# Designing a minibinder for a Sphingomonadaceae thermonuclease family protein

The target was a thermonuclease family protein from Sphingomonadaceae.

Target sequence: MSSCHAIDGDTLRCGEERIRLVGIDAPELPGHCRPGRMCAPGDPYAATSGLSDMVRSTMPIQRYGVDKYGRTIAALEGTQGDLSCAQLRDGNAIYKPQWDDRLHVARTCPGAMKV

Starting minibinder: PPPPAAAAGAPLPRSDPLYERIVQLMVQGFKSGEAPSDKFVEKILELLGRFNKDSQADVVEEYVRRVNQ

Backbone model:
């Protein structure tokens, strides 16, 4: 997967494809957390910058499907390994077991989900 | 009229013996740094898929808690 840049802490755009990182929820940028939604806590700018710093020019990808917004649900391998796992380790996202296709995150980095 | 439980998935309370069995299967099968087989992953997904999303999440979170002890 090439030509990627972070849109927010759990979403990338890679050419024409929007990638939603499997199994995690990152803090929303201002104005993007709808009323009544349980949005992830934390600094959305730090989460986005952290993801951006780990993007490589070419990244291995595992695709799981497409969500109702047309985003590809996927795992990507960045400079620090799996991007979902790296965001959890850095405190830039929370684990969402409901969004963890084939238990990818739970199998890959259970230690990143402490506390 | 009661809703169809199968469409929404049944609950899996922590007191059900199947709860502990699934958690133990995950601890044994996903631990140790080896990639589990696709067949084993599909078995776990099939077992979890019998239950509603909240119960599935609860089982997964308990697995995570045990691995991090």
């Amino acid at each position: 997967m090439s030509s990627c840049h972070a849109i927010d802490g759990d979403t990338l755009r890679c050419g024409e494809e929007r990638i939603r990182l499997v199994g995690i929820d990152a803090p929303e940028l201002p104005g993007h957390c709808r009323p009544g939604r349980m949005c992830a806590p934390g600094d959305p700018y730090a989460a986005t910058s952290g993801l951006s710093d780990m993007v490589r020019s070419t990244m291995p990808i595992q695709r799981y499907g497409v969500d109702k917004y047309g985003r590809t649900i996927a795992a990507l391998e960045g400079t620090q390994g799996d991007l979902s796992c790296a965001q959890l380790r850095d405190g830039n996202a929370i684990y969402k077991p409901q969004w963890d296709d084939r238990l990818h995150v739970a199998r890959t980095c259970p230690g990143a989900m402490k506390v | 009229p009661p809703p169809p439980a199968a469409a929404a998935g049944a609950p899996l309370p922590r007191s059900d013996p199947l709860y502990e069995r699934i958690v133990q299967l995950m601890v044994q099968g996903f631990k140790s740094g080896e990639a589990p087989s696709d067949k084993f992953v599909e078995k776990i997904l099939e077992l979890l898929g019998r239950f509603n999303k909240d119960s599935q999440a609860d089982v997964v979170e308990e697995y995570v808690r045990r691995v991090n002890q």

Every structure and binding outcome described here came from computational prediction, and nothing was measured.

## The binder's loop and helices

The first round combined P36Q and E61D, giving a variant predicted to bind less tightly than the starting design. In a binder loop, P36 had only grazed target R107, whereas Q36 hydrogen-bonded to its backbone. In the third helix, the shorter D61 kept little of the packing that E61 had made against target P97. Binder Y63 also left target P110, so neither mutation could be singled out as the cause.

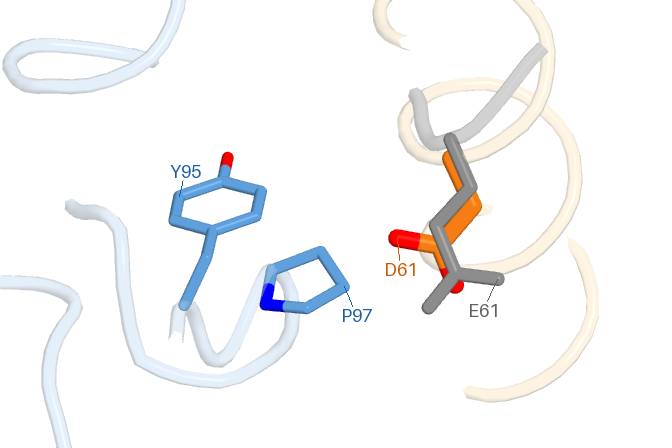
E61D beside target Y95 and P97, with the old side chain in gray, the new one in orange and target residues in blue. In every panel, a dashed line is a polar contact in that particular model; the text goes by what most predictions agree on, which may be fewer bonds.

As far as binding went, P36Y with V41K was predicted to be strongly detrimental. No reliable docking arrangement emerged. V41, in the binder's second helix, had rested against target R107, and a lysine there might have been repelled by the arginine, although the bulky Y36 could also have contributed.

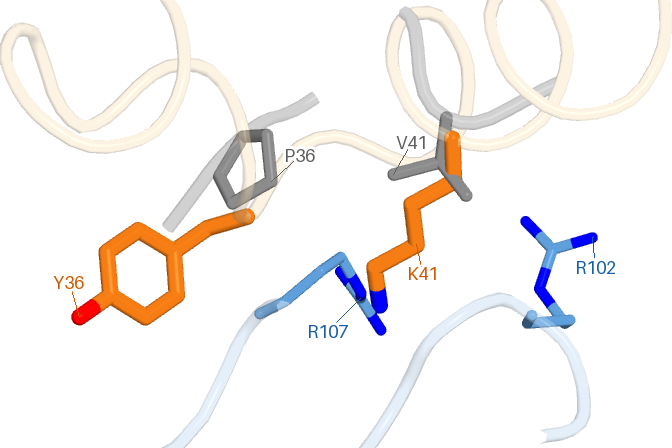
V41K and P36Y laid onto the earlier design's pose, with target R102 and R107.

The computed outcome of V64M with V67F was a less stable complex. Both positions lay in the binder's third helix. V64 had touched target M113, and M64 reached Y95, A106 and P110 as well, while F67 added target G111 to the existing contact with P110. The broader contact did not explain the decline, and the starting design was retained.

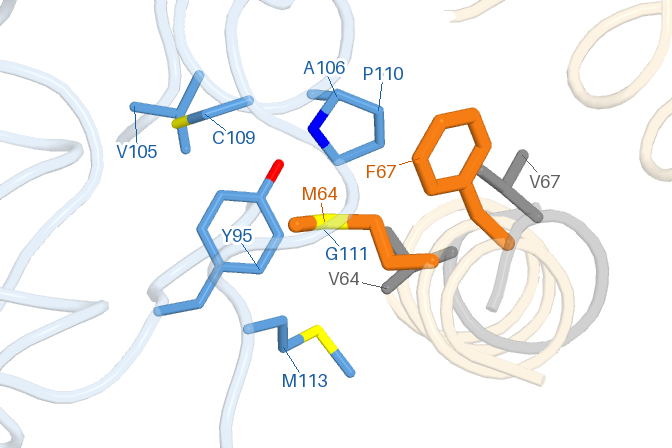
V64M and V67F among target Y95, A106, P110, G111 and M113.

Taken alone, the V64I variant was predicted to bind more tightly than the starting design. Isoleucine kept the contact with target M113 and extended to Y95, although binder A57 lost touch with target Q98. The extra carbon probably filled hydrophobic space while preserving valine's branched shape. This variant became the best design so far.

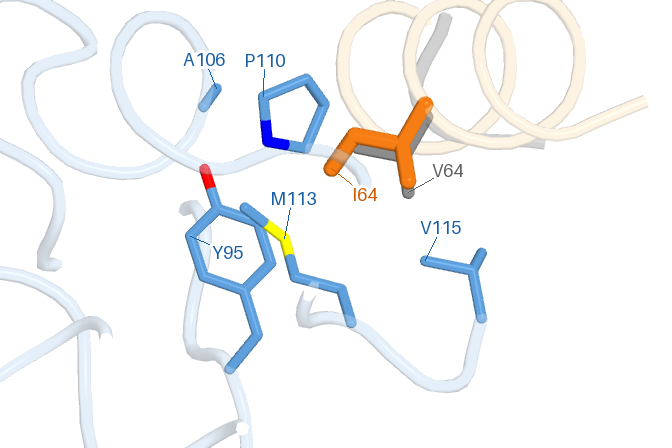
V64I with target Y95, A106, P110, M113 and V115.

For binding, A57D was expected to be detrimental. A57, early in the third helix, had packed against target P97, and the aspartate touched Q98 too, while binder V41 lost a contact with target R102. A carboxylate beside a proline ring may have shed water without finding a compensating partner.

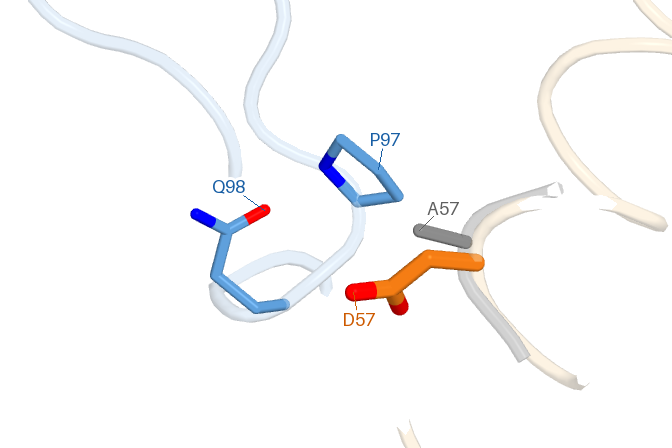
A57D beside target P97 and Q98.

## The binder's first two helices and target R102, L103 and R107

The modelled outcome of F30S was severe destabilization. F30, in the binder's first helix, had lain against target L103 and R107, and with serine the binder could not be placed with confidence. Removing the ring presumably took away nonpolar surface needed at the interface, within the binder's fold, or both.

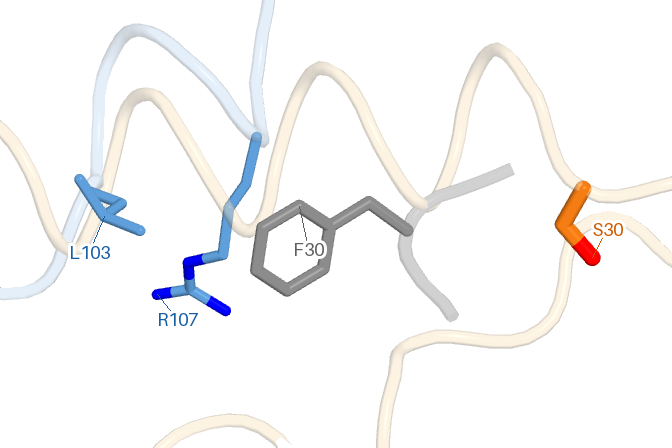
F30S laid onto the earlier design's pose, with target L103 and R107.

On its own, V41N was predicted to bind far less tightly than the best design so far. Valine had packed against target R102 and R107. Asparagine kept contact with R107 and hydrogen-bonded to it, but binder F30 moved from L103 and R107 to P110. The hydrogen bond apparently could not replace nonpolar packing here.

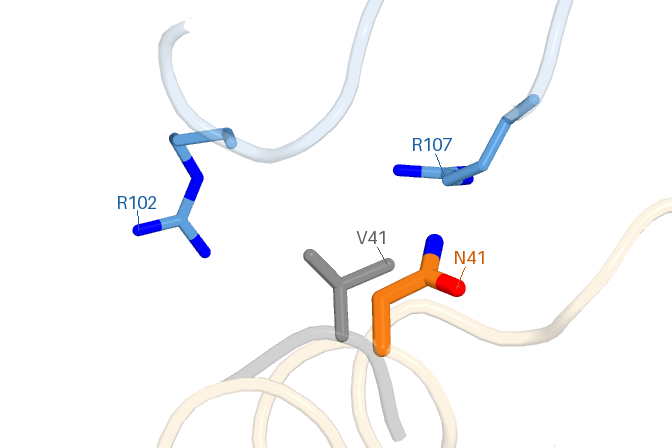
V41N with target R102 and R107.

In terms of predicted binding, L48F was highly detrimental. L48, in the second helix, had only brushed target L103, and phenylalanine packed against it. That gain did not account for the result, though the rigid ring may have crowded the binder's own helices.

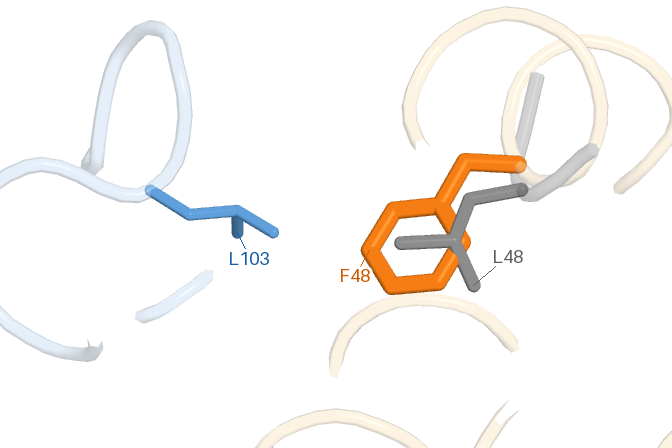
L48F beside target L103.

E42I destabilized the modelled complex considerably. E42, also in the second helix, had formed a salt bridge with target R102, whereas isoleucine scarcely reached that residue. Losing the charge pair was the likeliest cause.

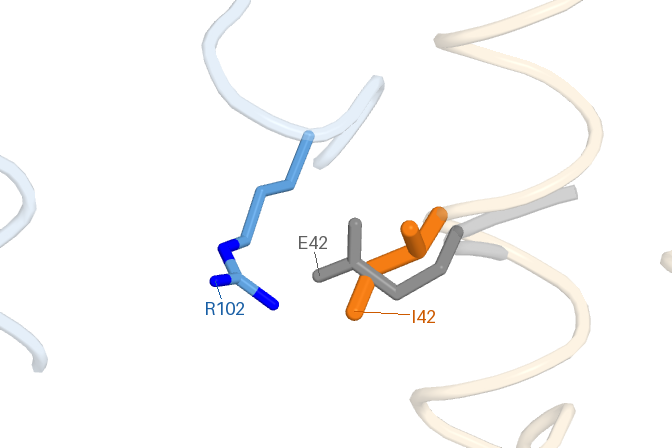
E42I beside target R102.

## Binder positions along target Y95 to M113

Taken alone, the A57M variant was expected to bind less tightly than the best design so far. Like aspartate, methionine added target Q98 to the contact with P97, and binder V41 again lost R102. The similar response to a charged and a nonpolar residue suggested that size mattered at this position.

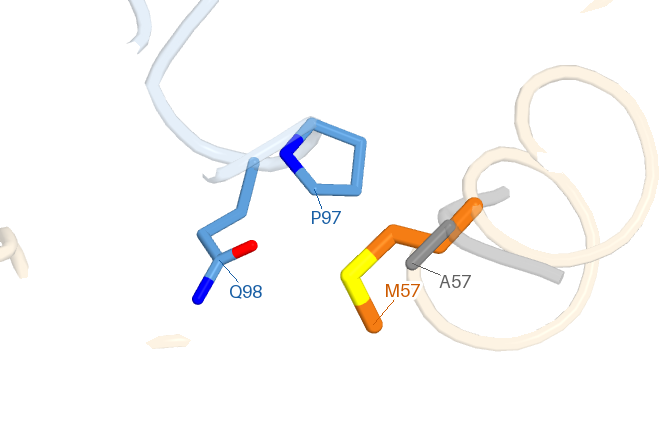
A57M beside target P97 and Q98.

As far as binding went, I64M was predicted to be very detrimental. Methionine retained isoleucine's contacts with target Y95 and M113 and added A106. Elsewhere, binder P36, A57 and N68 gained contacts while V41 lost R102. A flexible, unbranched chain may have fitted less snugly than isoleucine despite its longer reach.

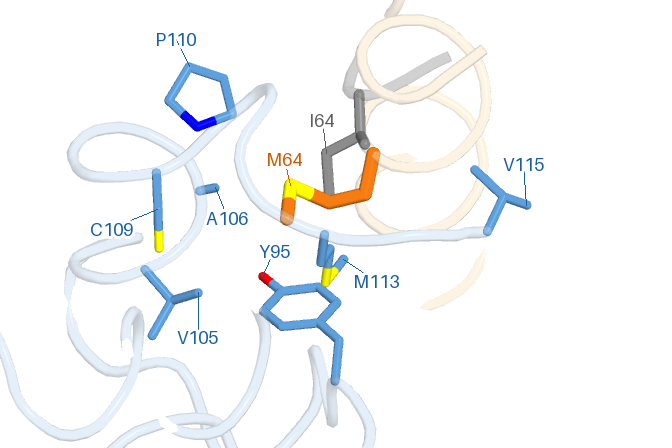
I64M among target Y95, A106, M113 and neighbouring residues.

The computed outcome of P36R with V41W was a more stable complex. W41 packed against target L103 and R107, where valine had met R102 and R107, while R36 gave up proline's faint contact with R107 and found no lasting partner. The binder shifted, and its D38 formed a salt bridge with R107. Binder F30 left L103 and R107 and now lay against P110, and Y63 lost its hydrogen bond to the backbone of target A106.

An indole can cover a leucine and lie along an arginine, which made W41 a plausible contributor, but neither mutation was tested alone. Both were carried forward with V64I as the best design so far.

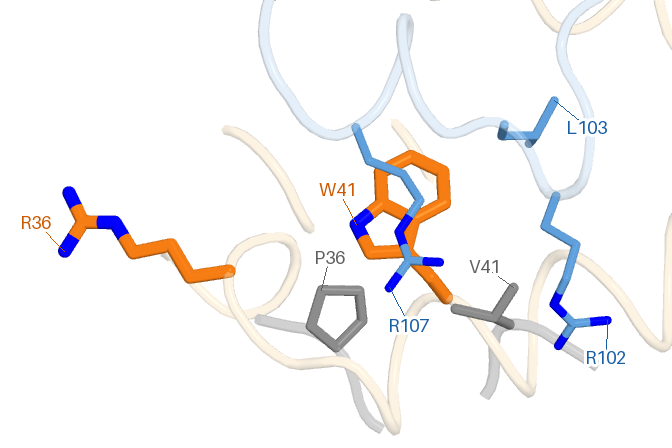
V41W and P36R with target R102, L103 and R107.

The variant carrying F30Y and A57D was predicted to bind less tightly than this new design. Y30 packed against target P110 as phenylalanine had, and D57 kept the contacts that alanine now made with P97 and Q98. Binder K53 settled against Q98. These small changes left the decline unexplained, although aspartate had been unfavorable before.

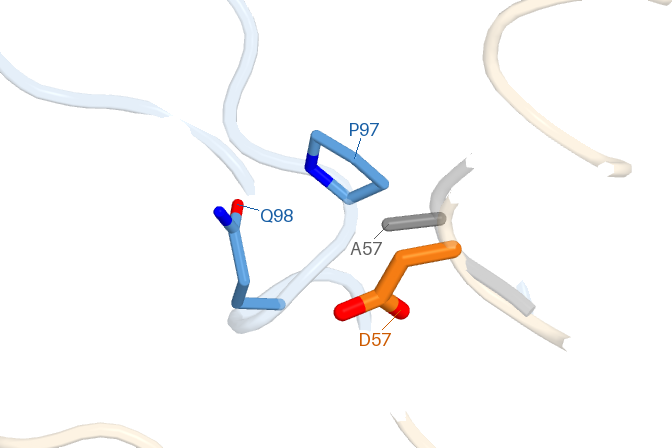
A57D with target P97 and Q98.

For binding, I64W was expected to be detrimental. Tryptophan reached beyond target Y95 and M113 to L88, V105, A106 and C109, and binder N68 moved its hydrogen bond from the backbone of target P110 to that of M113. The site accommodated the ring, but perhaps only by displacing the end of the binder's helix.

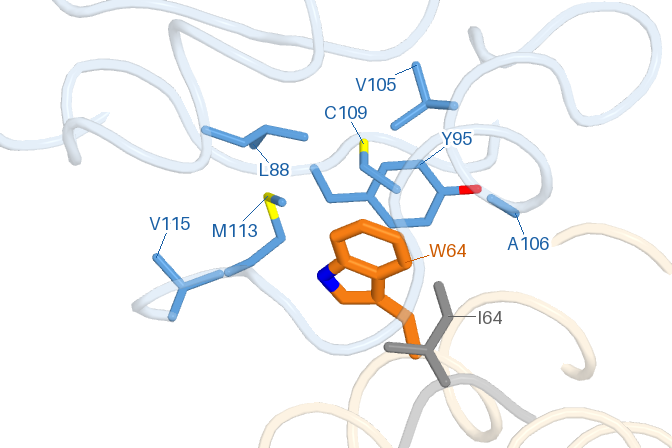
I64W among target L88, Y95, V105, A106, C109 and M113.

## The binder's third helix and target Y95, P97 and Q98

K39A with A57D destabilized the predicted complex. Neither lysine nor alanine at position 39, in the second helix, made sustained contact with the target. D57 again lay against target P97 and Q98, while binder K53 gained contact with Q98 and a hydrogen bond to the backbone of P97. Those additions apparently did not offset the cost of the mutations.

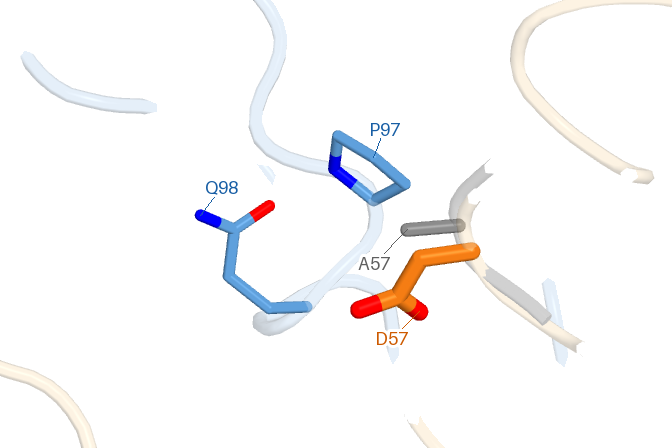
A57D next to target P97 and Q98.

The K53R and E61L variant was predicted to bind about as tightly as the best design so far. R53, like lysine, only skimmed target Q98, whereas L61 added Y95 to glutamate's contact with P97. The binder shifted, bringing its Y63 and V67 against target P110. Leucine seemed compatible with this nonpolar surface, but the pair offered no clear advantage and was not retained.

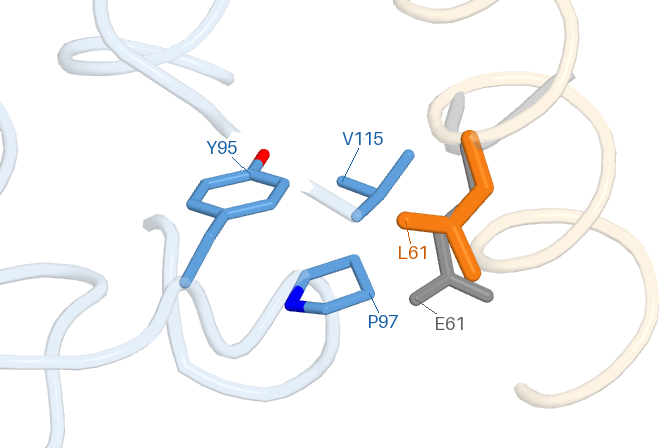
E61L with target Y95, P97 and V115.

As far as binding went, A57D alone, now added to the design containing R36 and W41, was predicted to be strongly detrimental. Aspartate touched target P97 and Q98 just as alanine had, and binder K53 gained Q98. The contacts did not explain so large a loss, but the result agreed with a preference for a small side chain.

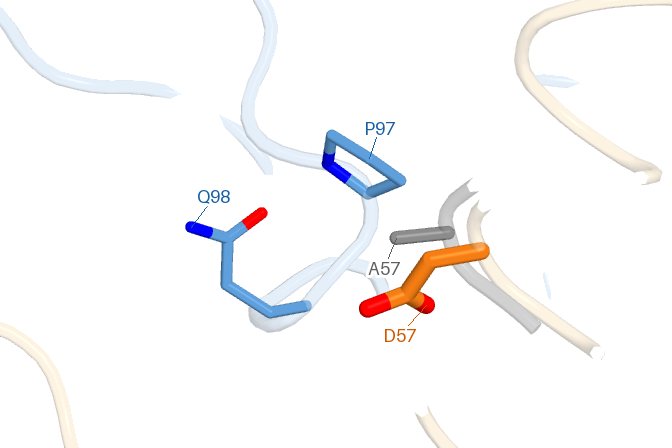
A57D against target P97 and Q98.

The modelled outcome of K53R with A57D was a less stable complex. R53 packed against target Q98, which lysine had only brushed, and D57 remained on P97 and Q98. The loss was milder than with A57D alone, but the other pairings with A57D had also been milder, so a specific rescue by arginine was doubtful.

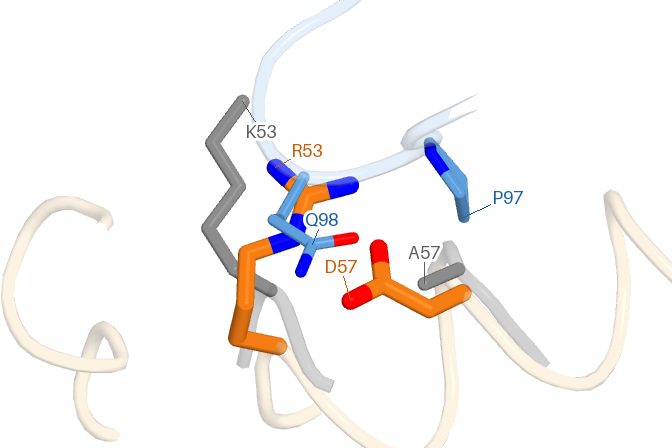
A57D and K53R with target P97 and Q98.

Taken alone, the V60M variant was expected to bind far less tightly than the best design so far. V60 had nestled among target Y95, P97 and L103, and methionine yielded no dependable model of the complex. The longer chain probably overfilled a closely packed site.

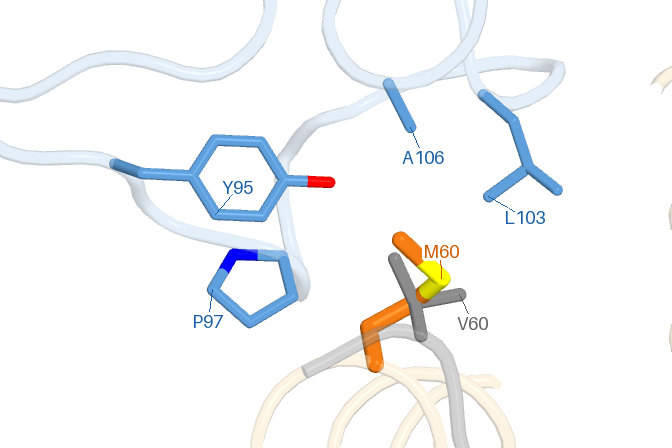
V60M with target Y95, P97, L103 and A106.

## The interface as a whole

The best design overall carried P36R, V41W and V64I. It was predicted to bind far better than the starting design, and its interface was modelled with confidence.

Final minibinder: PPPPAAAAGAPLPRSDPLYERIVQLMVQGFKSGEARSDKFWEKILELLGRFNKDSQADVVEEYIRRVNQ

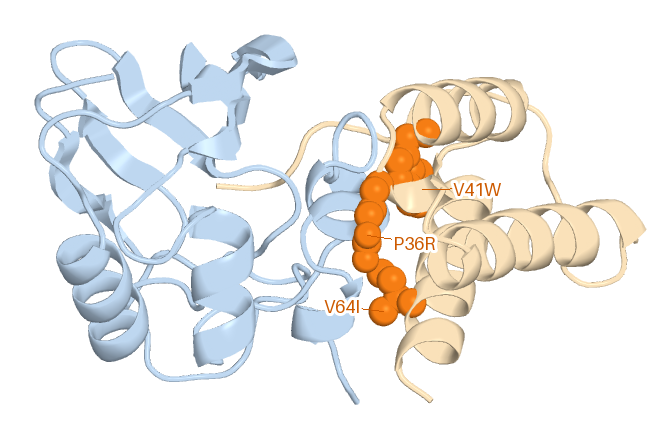
The final complex, with the target in pale blue, the binder in pale orange and the side chains that differ from the start as orange spheres.

The predictions favored closely fitted nonpolar residues along the binder's third helix: a small alanine at 57 against target P97 and Q98, valine at 60 among Y95, P97 and L103, and isoleucine at 64 against Y95 and M113. Position 61, on P97, accepted glutamate or, alongside K53R, leucine.

Around target L103, R107 and P110, the predictions favored an aromatic residue at binder position 30 and a nonpolar one at 41, with tryptophan doing best in the company of R36. Binder D38 paired with target R107. Glutamate at 42 also appeared worth keeping, although its salt bridge to R102 was seen before the binder shifted and was not among the final contacts. Binder L45 against target R102 and L103, N68 at P110 and K114, and the N-terminal prolines against Y69, R71 and W99 completed the modelled interface but were never varied.

The predictions disfavored serine at 30, asparagine at 41 and larger replacements for L48, A57, V60 and I64. Against this target, they favored side chains that fitted the available space over those that simply touched more of it.